An asparagine in a helix of slr1764, an uncharacterized protein from Synechocystis sp., sits at the heart of this site, between a hydrophobic patch and several acidic side chains. A 94-residue minibinder is modelled against it.

Target sequence: MLSLEKGQSLSLTKPDGSSIQKVRVGLSWDVASIGSNVDLDLFVVHKESKKVAFFNDKTAISGIKLSDDNLTGEGEGDDEFTELDATKTDDGDYYICVNIYDAKSRKQAFNLVNNAKATIYNNETNTALASYSITEDGGQNTGIIVAKLKDVGGSYEFTALGEYIVGDINEIAQVVFRK

Starting binder: KKIYEPLKEEDIEIEINIDDDDLEDAEVEEIKDDDKEKTFEFKSESGKSGILKIKKTEDFEPGGDFSAMGVKDDDGKSIINFFLNNNFQNIKIQ

Predicted complex (target, then binder):
Amino acid sequence: MLSLEKGQSLSLTKPDGSSIQKVRVGLSWDVASIGSNVDLDLFVVHKESKKVAFFNDKTAISGIKLSDDNLTGEGEGDDEFTELDATKTDDGDYYICVNIYDAKSRKQAFNLVNNAKATIYNNETNTALASYSITEDGGQNTGIIVAKLKDVGGSYEFTALGEYIVGDINEIAQVVFRK
Amino acid sequence: KKIYEPLKEEDIEIEINIDDDDLEDAEVEEIKDDDKEKTFEFKSESGKSGILKIKKTEDFEPGGDFSAMGVKDDDGKSIINFFLNNNFQNIKIQ
């Protein structure tokens, strides 16, 4: 399993060079203090169609499916994940994002989040391909654009981004739309 | 997290005097949030302004994230996009 640094990319191909048709991006994190009610939500933004898949509309984007949003960031394995089925997706860039739910009202920020990591899988075989550990201090930011998936010549390319943002789901999606 | 029905047009009062070209760049500020309404002011760089008012009812979630902004659709037309009641919604500017 490869370790990616911010700005590095991985082509999602099988050993024989053919494209992986079903991809999964899982996110794991720890909360900094016991009893914290920090509620991280994974969401996906499709830049070209301006669609957002999130906890209240998990299938809004063709070919994208989100996991349940009941996870709290405690425990083992990925806390949340999204699946991409390349046979159902439209063209364009898919951004994997996270926000802290209701962060402004709750006065919460990413300084409360530790050990955040994204893992990219071949979902056909349930095989981990690479990981991206988010090592920068999140500070007073309330969201992050973690990574991008882009179809480049018949195979998806995963790019580690790690771009912290102050904003809610809508405000983060707008940043993606302007890219 | 609660899931609510989308807002109906009757729950929304819009007075936008900003040109289509200015709306996407407008600064948006929440100017009122009480038990009856949530109100946003849009201010363009050209000095134009507008008001978006959303009526609160017993179905309106008082907590959770809320934002509104001017954006362009695929045809380049200006719309107002909001996140409210754990929903995204778009309203065309008349």

Every structure and outcome here comes from computation, not from an experiment.

That asparagine is target N170. At the start, binder S67 and N81 hydrogen-bond to it, while M69, F83 and F88 rest against it. Both phenylalanines also meet target F54, and binder K1 forms salt bridges with target D39 and D41. Each trial mutates the incumbent, the best design so far.

## Trial 1

Problem: What follows from I3K in the binder's N-terminal loop, with N17D and G70A in its strands?

Solution: The design probably ranks worse and is set aside. Of the original residues, only I3 has a steady partner, target N56. The mutant cannot be placed reliably, so contacts offer no explanation.

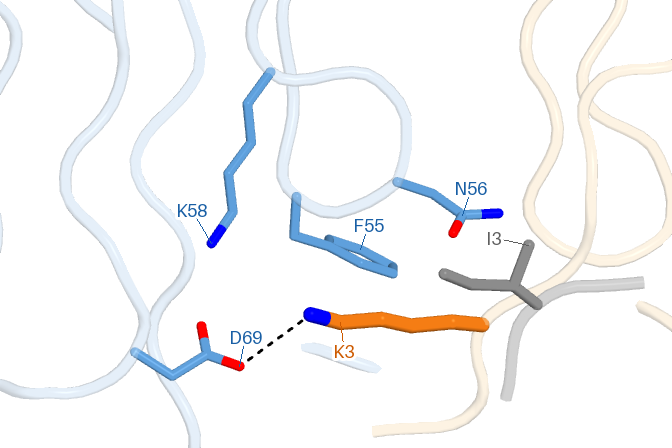
I3K with target F55, N56, K58 and D69, showing the old side chain in gray, the new in orange and target residues in blue. Only one of the repeated predictions is pictured each time, with dashes for its possible hydrogen bonds; the text counts only contacts that most of the models share.

## Trial 2

Problem: How do I3K and G70A fare alongside I16E, in the binder's first strand?

Solution: Predicted binding is far weaker, and the incumbent stays. Binder I16 has no lasting target contact, and the mutant's position is uncertain. A charge replacing a hydrophobic strand residue might disturb the fold, but its effect is not isolated.

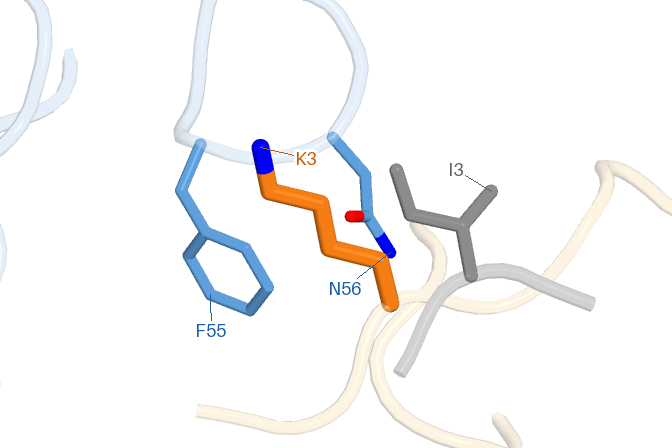
I3K with target F55 and N56.

## Trial 3

Problem: What does G70A, in the binder's fifth strand, do alone?

Solution: It is predicted to be severely damaging and is dropped. G70 has no steady target partner, yet one added methyl group leaves no dependable binding arrangement. The starting design may need glycine's small size or backbone freedom here.

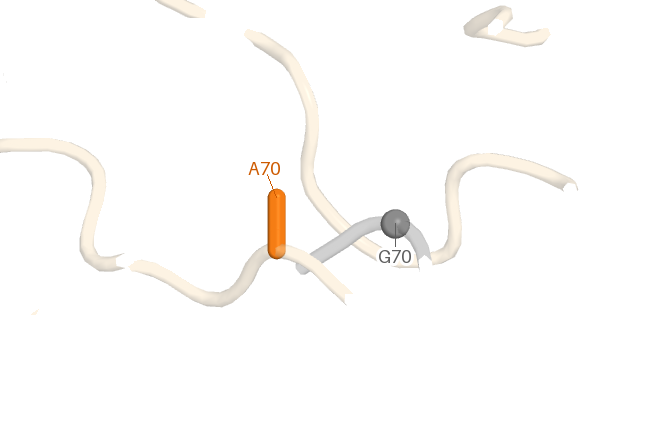
G70A, with no target residue near enough to draw.

## Trial 4

Problem: How does the binder respond to D65R in a loop, with S67R and N81S in strands?

Solution: The set is predicted to be tolerated, with no clear gain, so the incumbent remains. R65 gives up a hydrogen bond to the backbone of target D102 and trades like-charge neighbours D102 and D168 for another, K104. R67 loses serine's bonds to target D168 and N170, but bonds to N170 through its backbone and forms a salt bridge with E171. Position 81 switches its hydrogen bond from target N170 to Q174. Gains and losses plausibly cancel.

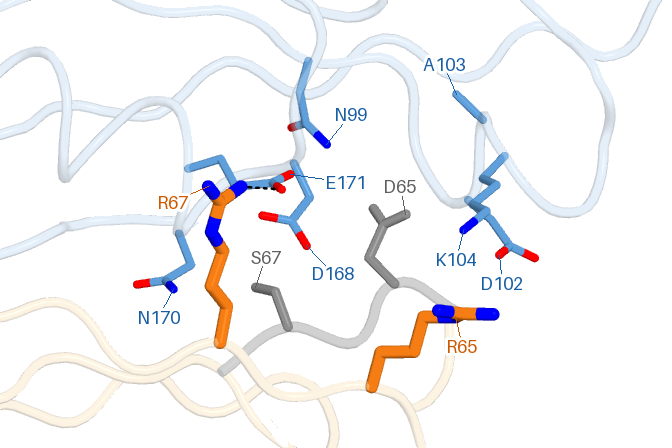
S67R and D65R with target residues including D102, K104, D168, N170 and E171.

## Trial 5

Problem: What happens when I3S puts a small polar residue in the binder's N-terminal loop?

Solution: The design ranks about the same and is not adopted. Isoleucine lies against target N56, whereas serine only grazes it. Elsewhere, binder E30 gains a salt bridge with target K104, and binder S67 loses its bond to N170. Either the isoleucine contributes little or other shifts compensate.

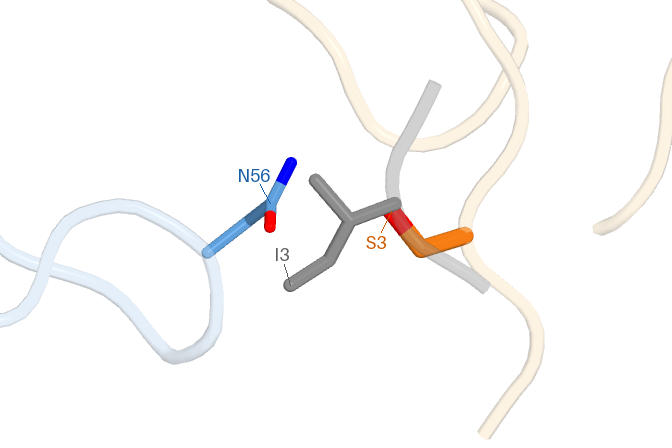
I3S with target N56.

## Trial 6

Problem: What is the effect of I16A in the binder's first strand, paired with S46K in a loop?

Solution: The predicted effect is positive, and both mutations enter the incumbent. Neither position steadily touches the target before or after, so contacts do not explain the gain, and neither mutation can claim it alone.

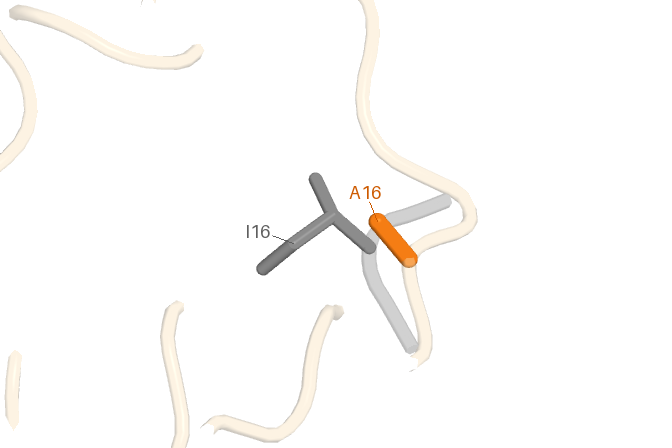
I16A, with no target residue within drawing range.

## Trial 7

Problem: How does G50A, in the binder's fourth strand, compare with this incumbent?

Solution: It is predicted to improve binding and is carried forward. Neither glycine nor alanine engages the target here. Alanine restricts the backbone more, so it may steady the strand. The contrast with G70A shows how much a substitution depends on its surroundings.

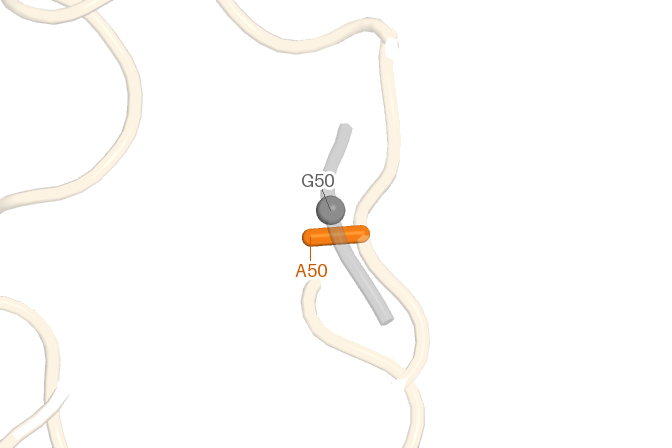
G50A, with no target residue close enough to appear.

## Trial 8

Problem: What comes of D65A in the binder's loop, with S67N and V71L in the fifth strand?

Solution: The design ranks far worse and is discarded. In the incumbent, D65 bonds to the backbone of target D102, S67 bonds to target D168 and N170, and V71 brushes target Q174. The mutant has no trustworthy placement. Disruption of those hydrogen bonds is a possible cause, though the mutations cannot be separated.

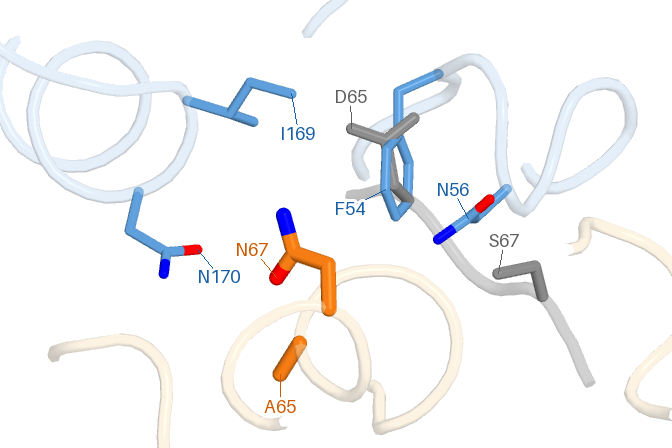
S67N and D65A, with the old binder overlaid on the new pose, beside target F54, N56, I169 and N170.

## Trial 9

Problem: What if the binder's strands take M69N, N81L and F88Q?

Solution: Together they are predicted to impair binding greatly, and none is kept. All three original residues touch target N170, and F88 also lies against target V52, F54 and I169. The new contacts are too uncertain to read. Polar glutamine may suit that hydrophobic patch poorly, and leucine cannot reproduce the side-chain hydrogen bond of N81.

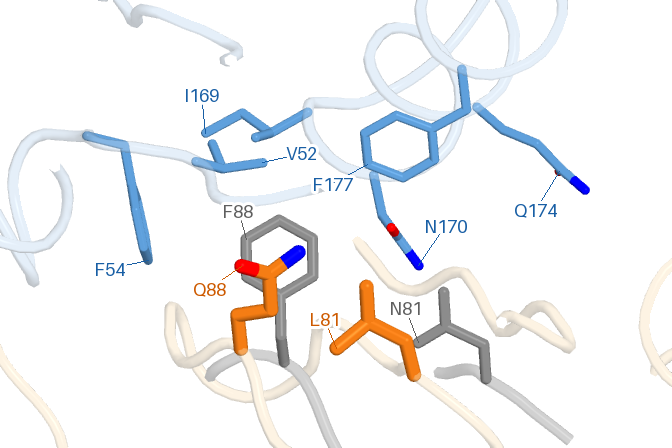
F88Q and N81L with target V52, F54, I169, N170, Q174 and F177.

## Trial 10

Problem: How do I3K and G70A behave in a binder that now carries I16A, S46K and G50A?

Solution: The predicted effect is probably negative, so the incumbent holds. This time the complex can be read: K3 rests against target N56 as isoleucine does, and A70, like glycine, lacks a steady partner. Binder N87 loses its hydrogen bond to N56, while binder D74 gains a salt bridge with target K50. These mixed changes give no clear cause.

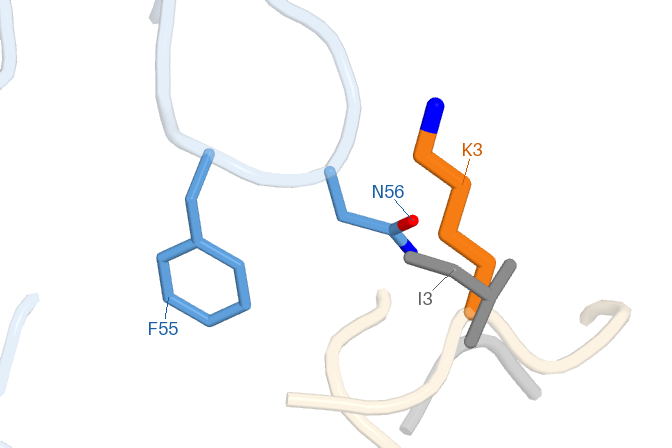
I3K beside target F55 and N56.

## Trial 11

Problem: Where does the binder rank with N17D and N81Q in strands and G64K in a loop?

Solution: It ranks worse, leaving the incumbent in place. Position 17 still has no steady target contact. K64 gains a hydrogen bond to target Y101 and a salt bridge with D102, residues that glycine only skims. The longer Q81, however, loses the bond to target N170 and makes only glancing contacts, while binder I3 and N86 lose their packing against target N56. These losses may outweigh the added attraction.

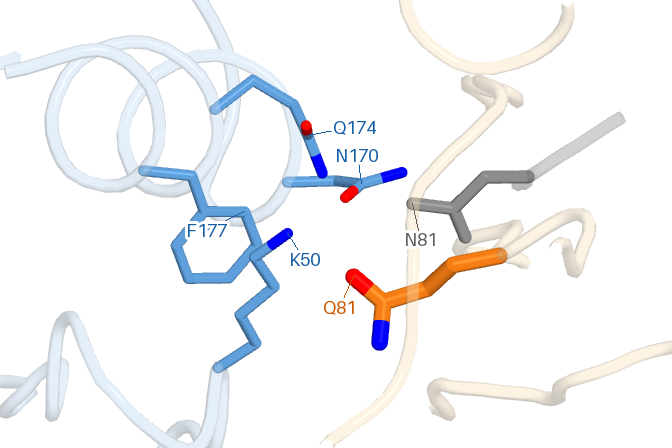
N81Q with target K50, N170, Q174 and F177.

## Trial 12

Problem: What results from P62I in a binder loop, with M69P and I79P in strands?

Solution: Predicted binding is much weaker, and the set is rejected. Only M69 has steady partners beforehand, target N170, E171 and Q174, and no reliable complex emerges afterwards. Proline lacks the backbone hydrogen that strands use to pair, so the new prolines may distort the sheet.

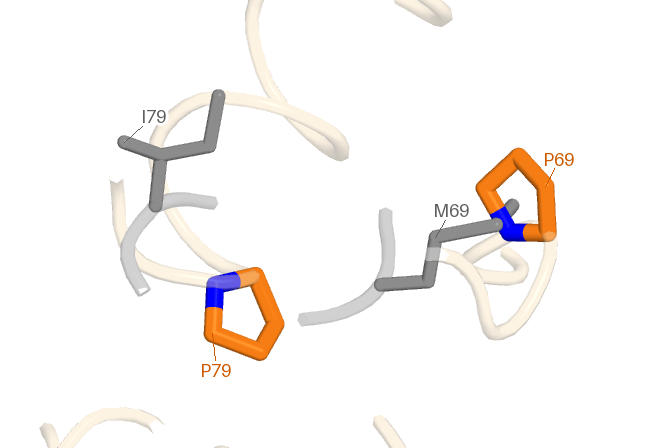
M69P and I79P, with the old binder overlaid on the new pose and no target residue near enough to draw.

## Trial 13

Problem: How does the binder fare with D65N in its loop and F83V and F88I in its strands?

Solution: The predicted effect is strongly negative, and the incumbent is unchanged. Beforehand, D65 bonds to the backbone of target D102, and both rings press against target F54, I169 and N170. The mutant's placement is unresolved. Valine and isoleucine are hydrophobic but may be too small to cover the patch, although D65N could also contribute.

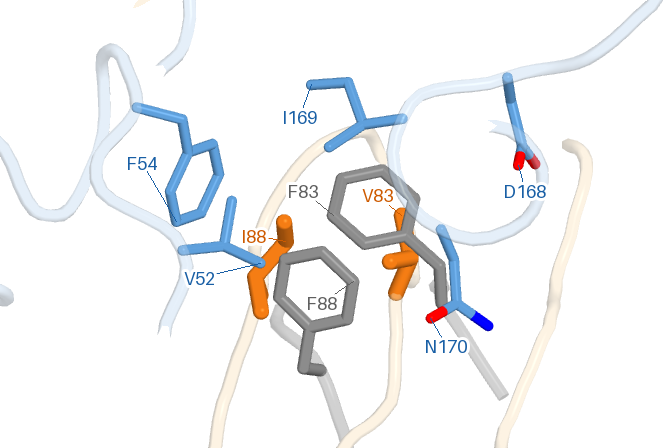
F88I and F83V with target V52, F54, D168, I169 and N170.

## Trial 14

Problem: What do the binder strand mutations T39V, M69G and L84I do together?

Solution: They are predicted to be highly advantageous and join the incumbent. Positions 39 and 84 have no steady target contact in either form. G69 exchanges methionine's packing against target N170, E171 and Q174 for a backbone hydrogen bond to Q174. Binder E24 gains a backbone bond to target R178, and binder D65 no longer sits near the like charge of target D168. Removing the side chain may let the strand settle closer, but the gain belongs to all three mutations as a set.

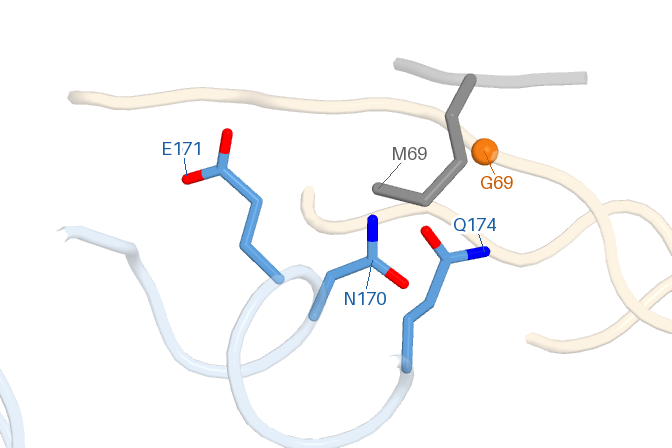
M69G with target N170, E171 and Q174.

## What this target wants

The best design comes from trial 14 and ranks far better than the start. It carries I16A, T39V, S46K, G50A, M69G and L84I.

Final binder: KKIYEPLKEEDIEIEANIDDDDLEDAEVEEIKDDDKEKVFEFKSEKGKSAILKIKKTEDFEPGGDFSAGGVKDDDGKSIINFFINNNFQNIKIQ

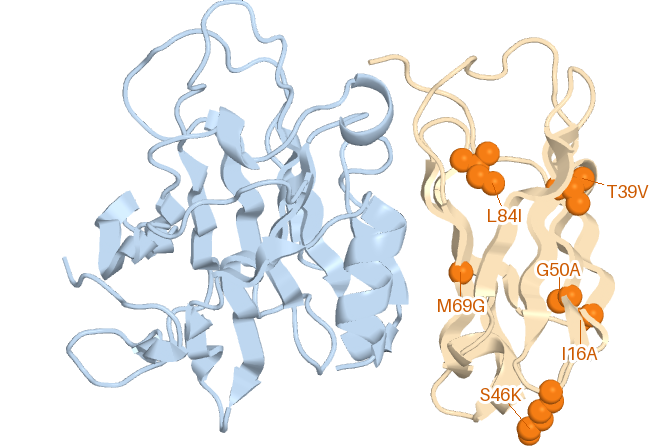
The final complex, with the target pale blue, the binder pale orange and side chains that differ from the start as orange spheres.

The predictions favor large aromatic side chains at binder 83 and 88, covering target N170 and the patch of V52, F54, F55, I169 and F177. Beside them, they favor short hydrogen-bonding residues: S67 for target D168 and N170, and N81, which finishes bonded to target Q174. These preferences are inferred from combined mutations.

Glycines suit binder 69 and 70, whose backbones reach target Q174 and R178. At the edges, binder D65 bonds to the target stretch from D102 to S105, and K1, never varied, pairs with target D39, D41 and D69. Binder position 3 tolerates serine, and positions without target contacts also matter, as G50A shows.

The predictions argue against alanine at binder 70 and, less directly, against prolines in strands, smaller or polar replacements for the two phenylalanines, and leucine or glutamine at 81. They give no reason to count on an extra salt bridge if existing hydrogen bonds and packing are lost along the way.